Student: The binder covers a patch of strands on endoribonuclease YbeY, along with the helices and loops around it. What does that surface ask of a 76-residue minibinder?

The target sequence is: MTTDSSYDINFQVNLETDLALPLVRMQQAIEWLLREHDETAGTGVSVVFVDDDEIRKLNQQFRQVNTPTDVLSFPADVPLIPEDEDSEPYLGDLVLGLPYIQRQAQSENHSLSDELVLAVIHGTLHLLDYDHNNAANQAEMWSVQAEALQAMGAAITVPLFTFDDDPSGPDRGK

The starting binder is: SNLNFSQPMILRHIFRHFVREALKRGDDKLAKEIEKEFKKRYREFFRNKYGEPISDETLEKLVEAAKKSPNKPVKN

Co-folded model of the target and the binder:
């Protein structure tokens, strides 16, 4: 059917890969979240796929964690054009570690497509000022994440724990 | 560590980080080199998004705003 193009979602692939990336599905996931949060038409998000080395460097530089990761979110804090209040809003940039996500998909027995959708959902929630830095924030973020995954038809179950630390709960990292 | 990205928030975070480090060390030459590369990359972004070149005046305002703004934390 028709894709809603009221938002400005851009993708760039900064590594050599033969993988067929589900860009339309990932764009739809980002747009679903923007609509659910009543974001202004024309709101922009950029997504870049990188290799392990590049995302590791960014992770070390900005989070002091010297490992690859699945997604890094770079929120906007100033307009794209200074002092232009008429410019379309810009939410931020997402960096996706494509080889890391591929390994994660294999480890979890999930499709790469579902894991990529999860990565942009999670990253976009951070751009929308969600966080998982305490129990209340985590519960809210996980709830919206679960709704978005369901809306995209992703076959991924994420824990919906608040701070109920049940040791018998699912192990995401397996 | 480098400015090979064309995405504007990645560019701003990297630019601000390295320009602040250079100025903190008193390395004004490196600071100017970092600023020059940031402008190059931001011109590329602007042209791709808006289909026209950013004016030099607007770009200078953006550079100054990026230096002064607090960055929101990068999250994973």
């Amino acid at each position: 059917m028709t894709t809603d193009s009221s938002y400005d979602i851009n993708f760039q692939v900064n590594l050599e890969t033969d993988l067929a990336l589900p860009l339309v599905r990932m764009q739809q996931a980002i747009e679903w979240l923007l609509r659910e949060h009543d974001e202004t038409a024309g709101t922009g998000v950029s997504v870049v796929f990188v290799d392990d080395d590049e995302i590791r460097k960014l992770n070390q530089q900005f989070r002091q964690v010297n490992t690859p990761t699945d997604v890094l979110s770079f929120p906007a804090d100033v307009p794209l054009i200074p002092e232009d209040e008429d410019s379309e809003p810009y939410l931020g940039d997402l960096v996706l570690g494509l080889p890391y996500i591929q390994r994660q998909a294999q480890s979890e027995n999930h499709s790469l497509s579902d894991e990529l959708v999860l990565a942009v959902i999670h990253g976009t929630l951070h751009l929308l000022d969600y966080d998982h830095n305490n129990a209340a924030n985590q519960a809210e973020m996980w709830s919206v994440q679960a709704e978005a995954l369901q809306a995209m038809g992703a076959a991924i179950t994420v824990p919906l724990f608040t701070f109920d630390d049940d040791p018998s709960g699912p192990d995401r990292g397996k | 560590s480098n400015l090979n990205f064309s995405q504007p928030m990645i560019l701003r975070h990297i630019f601000r980080h390295f320009v602040r480090e250079a100025l903190k060390r008193g390395d004004d030459k490196l600071a100017k080199e970092i600023e020059k590369e940031f402008k190059k990359r931001y011109r590329e972004f602007f042209r791709n998004k808006y289909g026209e070149p950013i004016s030099d005046e607007t770009l200078e305002k953006l550079v100054e705003a990026a230096k002064k703004s607090p960055n929101k934390p990068v999250k994973n």

Tutor: We can compare candidates, each a mutation of the best design so far. All the structures and binding outcomes here are computed predictions, not measurements.

Student: What happens with histidine in place of Ile10?

Tutor: It is predicted to destabilize the complex greatly. Ile10, in the binder's first helix, rests against the target's Phe74, Asp93 and Val95, and its backbone hydrogen-bonds to Asp93. The mutant cannot be placed reliably, so its contacts are unknown. A polar ring probably suits this largely greasy site poorly.

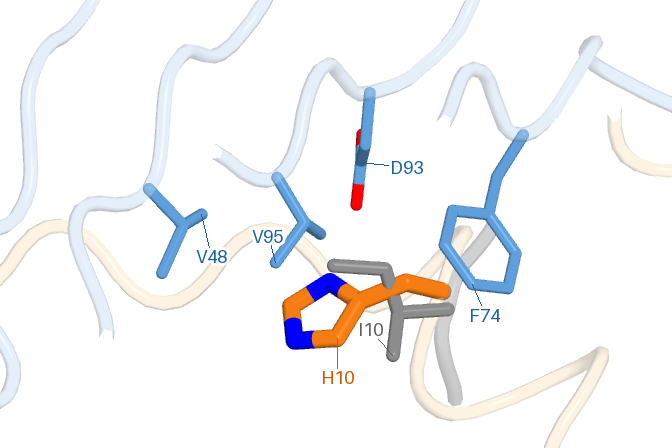
Histidine (orange) in place of Ile10 (gray), with target Val48, Phe74, Asp93 and Val95 in blue. Throughout, dashed lines are the polar contacts of just the one model drawn; the text goes by what most predictions agree on, which may be fewer bonds.

Student: And asparagine in place of Gln7?

Tutor: That candidate is expected to be a weaker binder. From the opening loop, Gln7 hydrogen-bonds to target Gln12 and lies against Ser46, Val48 and Asp93. Asparagine keeps the last two contacts but bonds to Ser46 instead of Gln12. Being one carbon shorter, it may span the site less well.

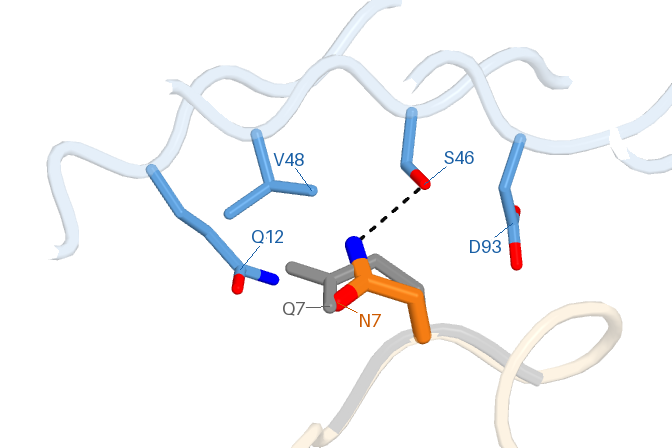
Asparagine in place of Gln7, with target Gln12, Ser46, Val48 and Asp93.

Student: How about phenylalanine in place of Pro8?

Tutor: The predicted loss is large. Pro8 begins the first helix, touching target Leu80 and Tyr90, while the mutant yields no trustworthy arrangement. Proline is compact and suits the start of a helix, and a bulky aromatic ring may not fit there.

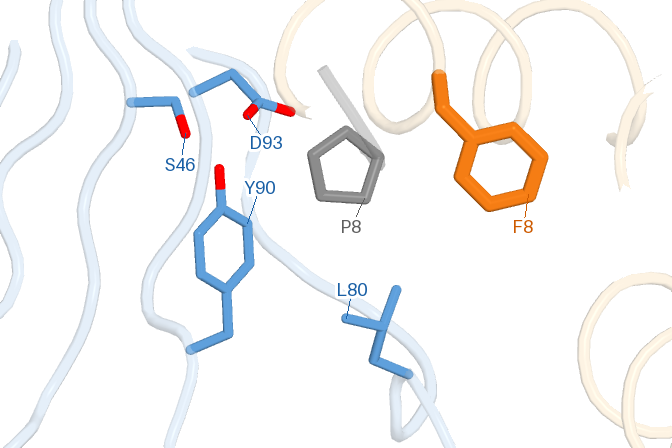
Phenylalanine in place of Pro8, with target Ser46, Leu80, Tyr90 and Asp93.

Student: What does serine in place of Asn71 do?

Tutor: It is about level by the score. Either residue in this binder loop only grazes target Asp77. Binder Arg16 gains a salt bridge to that aspartate without evident benefit, and the starting design stays.

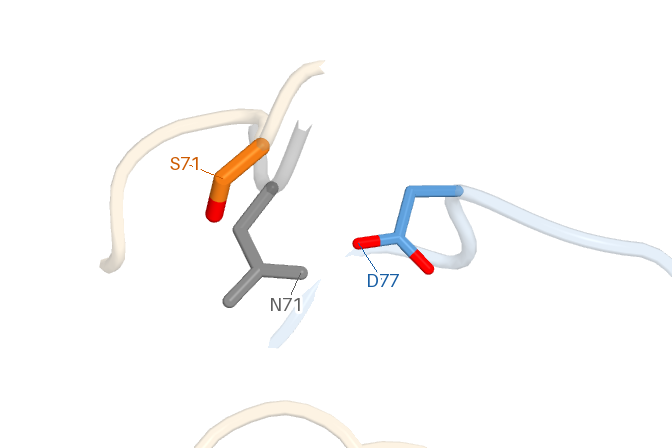
Serine in place of Asn71, beside target Asp77.

Student: What about methionine in place of Ile10?

Tutor: This candidate is inferior by the score. Methionine keeps isoleucine's contacts and adds target Val48, and new polar links form elsewhere, so the contacts don't explain the result. Taken with histidine, it suggests that the site prefers isoleucine's compact, branched, nonpolar shape.

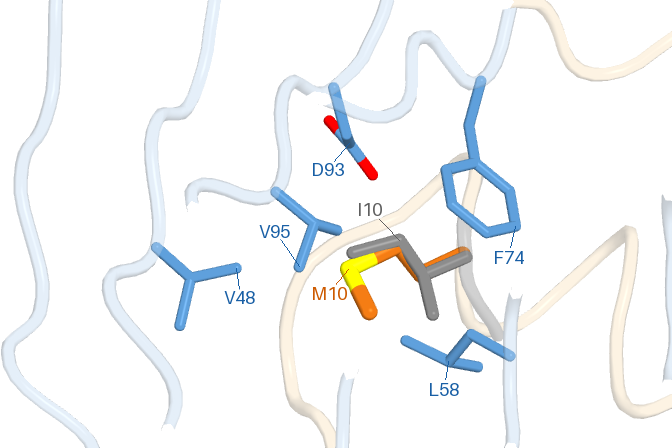
Methionine in place of Ile10, with target Val48, Leu58, Phe74, Asp93 and Val95.

Student: And isoleucine in place of Ala66?

Tutor: It is predicted to stabilize the complex, and this becomes the best design so far. Ala66, in the third helix, has no lasting target contact, and isoleucine only brushes target Val78. However, binder Arg12 and Arg16 gain salt bridges to target Asp77, and binder His13 meets target Pro75. The larger side chain may act indirectly, settling the first helix against that target loop.

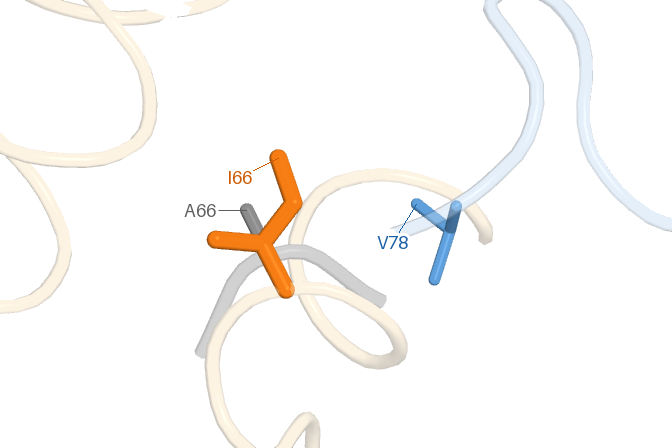
Isoleucine in place of Ala66, near target Val78.

Student: With Ile66 carried forward, what comes of threonine in place of Lys75?

Tutor: Predicted binding is essentially unchanged, so lysine stays. Threonine, in the binder's tail, loses the salt bridge to target Asp131 but keeps the contact with His126 and the backbone-to-backbone hydrogen bond with Ser73. The charge therefore seems dispensable.

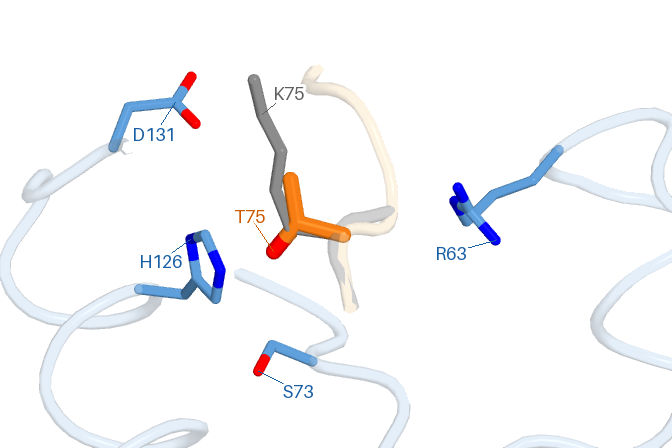
Threonine in place of Lys75, with target Arg63, Ser73, His126 and Asp131.

Student: What about tyrosine in place of Asn2?

Tutor: There is no clear predicted gain or loss, and it is not kept. Asn2, near the binder's beginning, skims target Glu54, while tyrosine finds no steady partner for its ring.

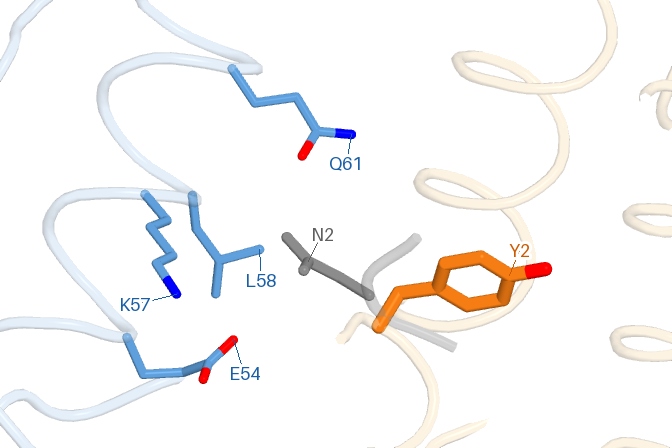
Tyrosine in place of Asn2, with target Glu54, Lys57, Leu58 and Gln61.

Student: How does isoleucine in place of Met9 fare?

Tutor: A weaker binder is expected. Met9, in the first helix, nestles among target Phe74, Pro75, Ala76, Tyr90, Gly92 and Asp93, with a backbone hydrogen bond to Asp93. Isoleucine keeps all this except the Pro75 contact. Its shorter, branched side chain probably fits the pocket less well.

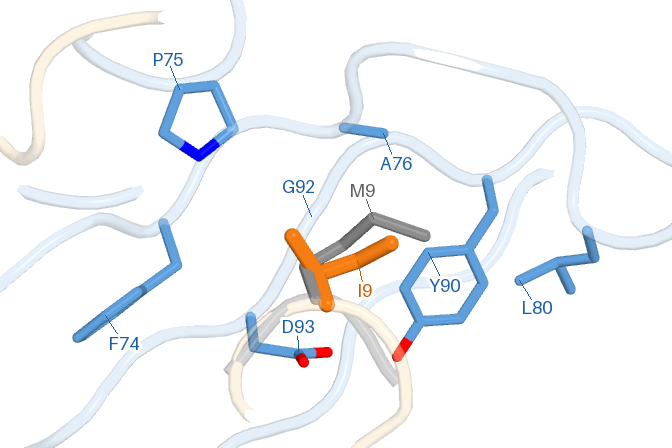
Isoleucine in place of Met9, with target residues including Phe74, Pro75, Ala76 and Tyr90.

Student: And serine in place of His17?

Tutor: The two are comparable by the score, so histidine remains. His17, in the first helix, leans on target Gln61 and Phe62. Serine still touches Phe62 and hydrogen-bonds to Gln61, which may make up for its smaller size.

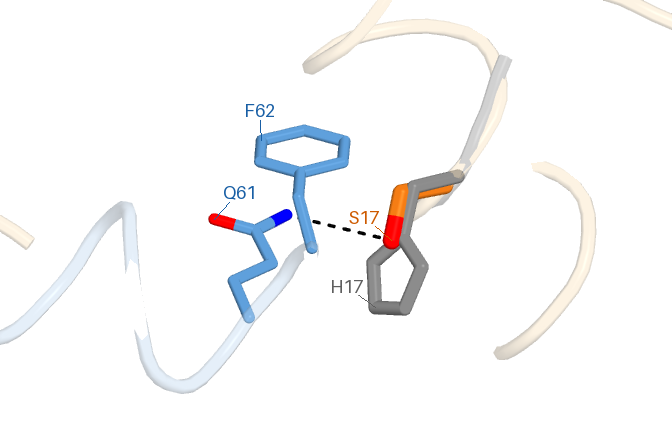
Serine in place of His17, with target Gln61 and Phe62.

Student: What happens with leucine in place of Met9?

Tutor: It brings a large predicted loss. Leucine retains all of methionine's partners, so the contacts alone can't account for it. Both replacements are hydrophobic but branched, which suggests that the pocket favors methionine's flexible, unbranched chain.

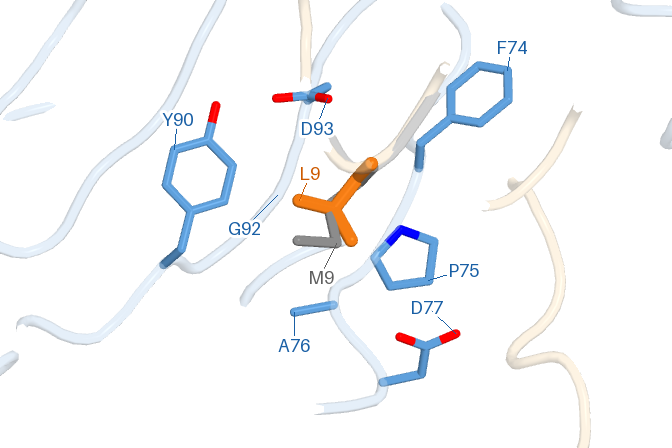
Leucine in place of Met9, with target residues including Phe74, Pro75, Tyr90 and Asp93.

Student: How about histidine in place of Asn2?

Tutor: It is expected to bind about equally well and is not adopted. Like tyrosine, histidine gives up the faint touch on target Glu54 and settles on nothing else, so this position appears to contribute little.

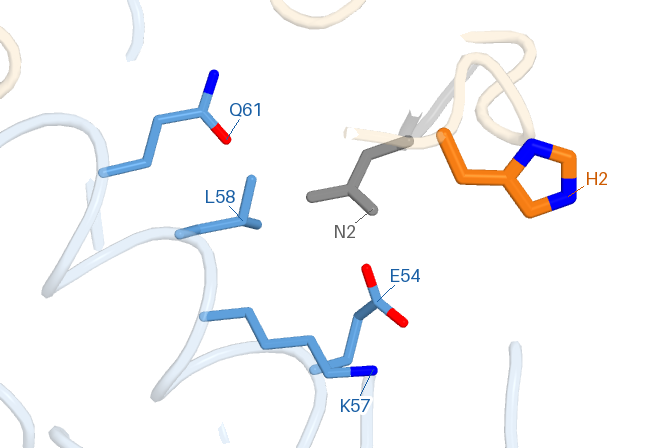
Histidine in place of Asn2, with target Glu54, Lys57, Leu58 and Gln61.

Student: What does phenylalanine in place of Pro8 do now that Ile66 is present?

Tutor: Again it is predicted to destabilize the complex greatly. This time the ring can be placed: it touches target Leu80, and its backbone bonds to Asp93, but the Tyr90 contact disappears. Binder Phe5 also leaves target Val48, and binder Phe45 and Lys49 leave target Leu80. The extra bulk seems to disturb the surrounding fit.

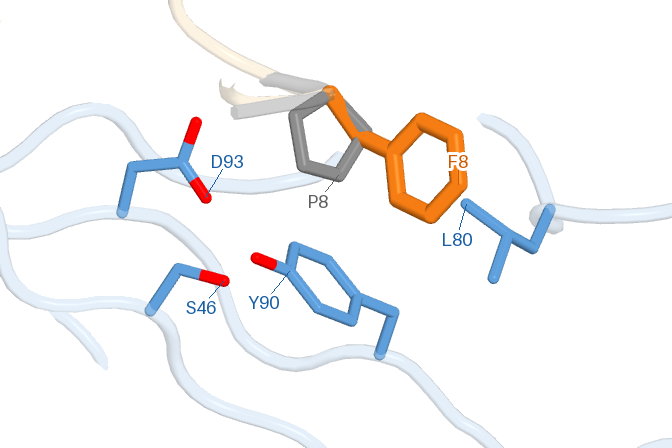
Phenylalanine in place of Pro8, with target Ser46, Leu80, Tyr90 and Asp93.

Student: And lysine in place of Leu62?

Tutor: That candidate is far inferior by the score. Leu62, in the third helix, sits against target Pro82. Lysine instead forms a salt bridge with target Asp84 and a hydrogen bond with Ser87, while binder Arg12 loses its hydrogen bonds to the backbone of target Val78 and Pro79. Trading a nonpolar contact for a charged one may draw this target loop into a less favorable position.

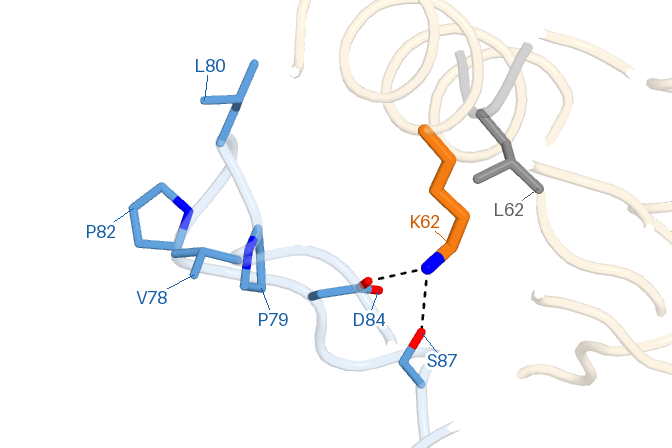
Lysine in place of Leu62, with target residues including Val78, Pro82, Asp84 and Ser87.

Student: What about asparagine in place of Gln7, alongside Ile66?

Tutor: It is a predicted loss here too. Asparagine now hydrogen-bonds to both Gln12 and Ser46 of the target but loses Val48. A missing Gln12 bond therefore cannot explain both results. More likely, glutamine's length lets it reach Gln12 and Val48 at once.

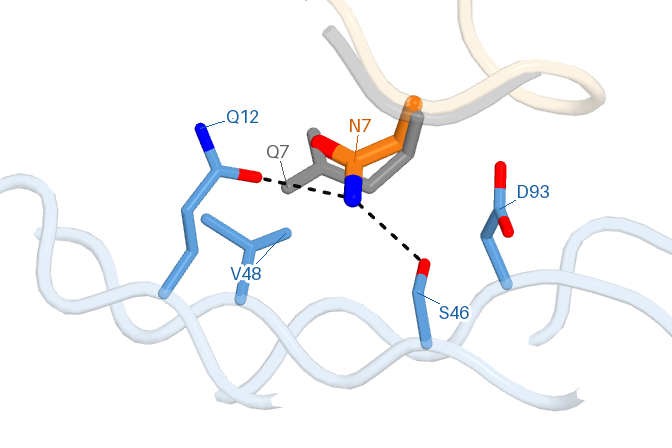
Asparagine in place of Gln7, with target Gln12, Ser46, Val48 and Asp93.

Student: How does glutamate in place of Phe18 fare?

Tutor: This candidate is expected to be a stronger binder and becomes the best design so far. Phe18, in the first helix, lies against target Gln61, which glutamate scarcely reaches. Binder Ile14 gains contact with target Leu58, and binder Asn2 bonds to target Glu54, though binder Ser6 loses its bond to target Gln12. A charged group may suit this polar edge and let the helix settle, but glutamate's own contacts give no clear reason.

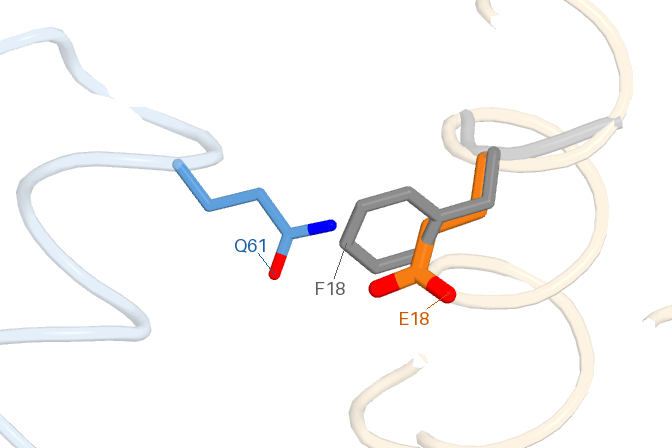
Glutamate in place of Phe18, beside target Gln61.

Student: With Ile66 and Glu18 both kept, what about proline in place of Lys49?

Tutor: It is predicted to destabilize the complex. Lys49, in the second helix, forms a salt bridge with target Asp8, whereas proline just touches target Asp84. The lost charge pair may be responsible, as may strain, since proline lacks the backbone hydrogen that a helix normally uses.

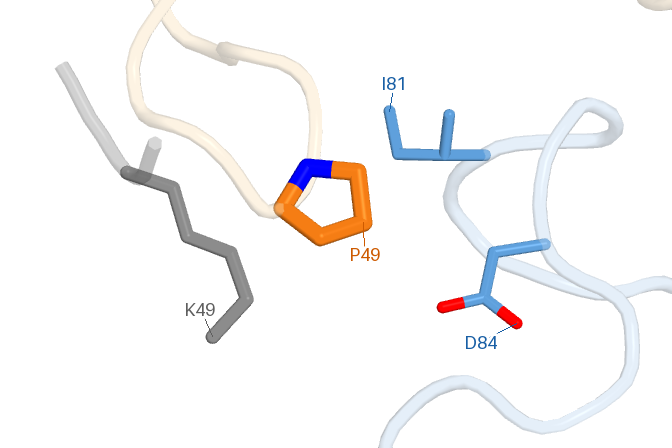
Proline in place of Lys49, with the old binder laid onto the new pose near target Ile81 and Asp84.

Student: Where does that leave the design?

Tutor: The best overall has isoleucine in place of Ala66 and glutamate in place of Phe18. It is far superior to the start by the score, and its interface is predicted with confidence.

Its sequence is: SNLNFSQPMILRHIFRHEVREALKRGDDKLAKEIEKEFKKRYREFFRNKYGEPISDETLEKLVEAIKKSPNKPVKN

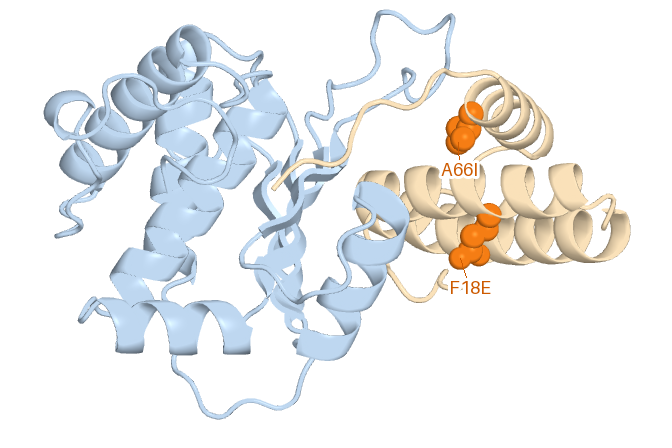
The final complex, with the target pale blue, the binder pale orange, and binder Ile66 and Glu18 as orange spheres.

Student: So what does this target want from a binder?

Tutor: The predictions favor a closely fitted core at binder positions 7 to 10. That means a long amide at 7 to reach target Gln12 and Val48, a compact proline at 8 against target Tyr90, an unbranched methionine at 9 beside target Phe74 and Pro75, and isoleucine at 10 over target Phe74 and Val95.

Around that core, the favored design pairs Arg12 and Arg16 with target Asp77 and Lys49 with target Asp8, while its tail bonds to the backbone of target Ser73. The predictions also favor nonpolar leucine at 62, isoleucine over alanine at 66, and glutamate over phenylalanine at 18, although those last two hardly touch the target. Binder positions 2, 17, 71 and 75 tolerate the mutations tried.

They argue against reshaping the core, even with similar side chains, and against lysine at 62 or proline at 49. Extra contacts alone are no assurance of a predicted gain.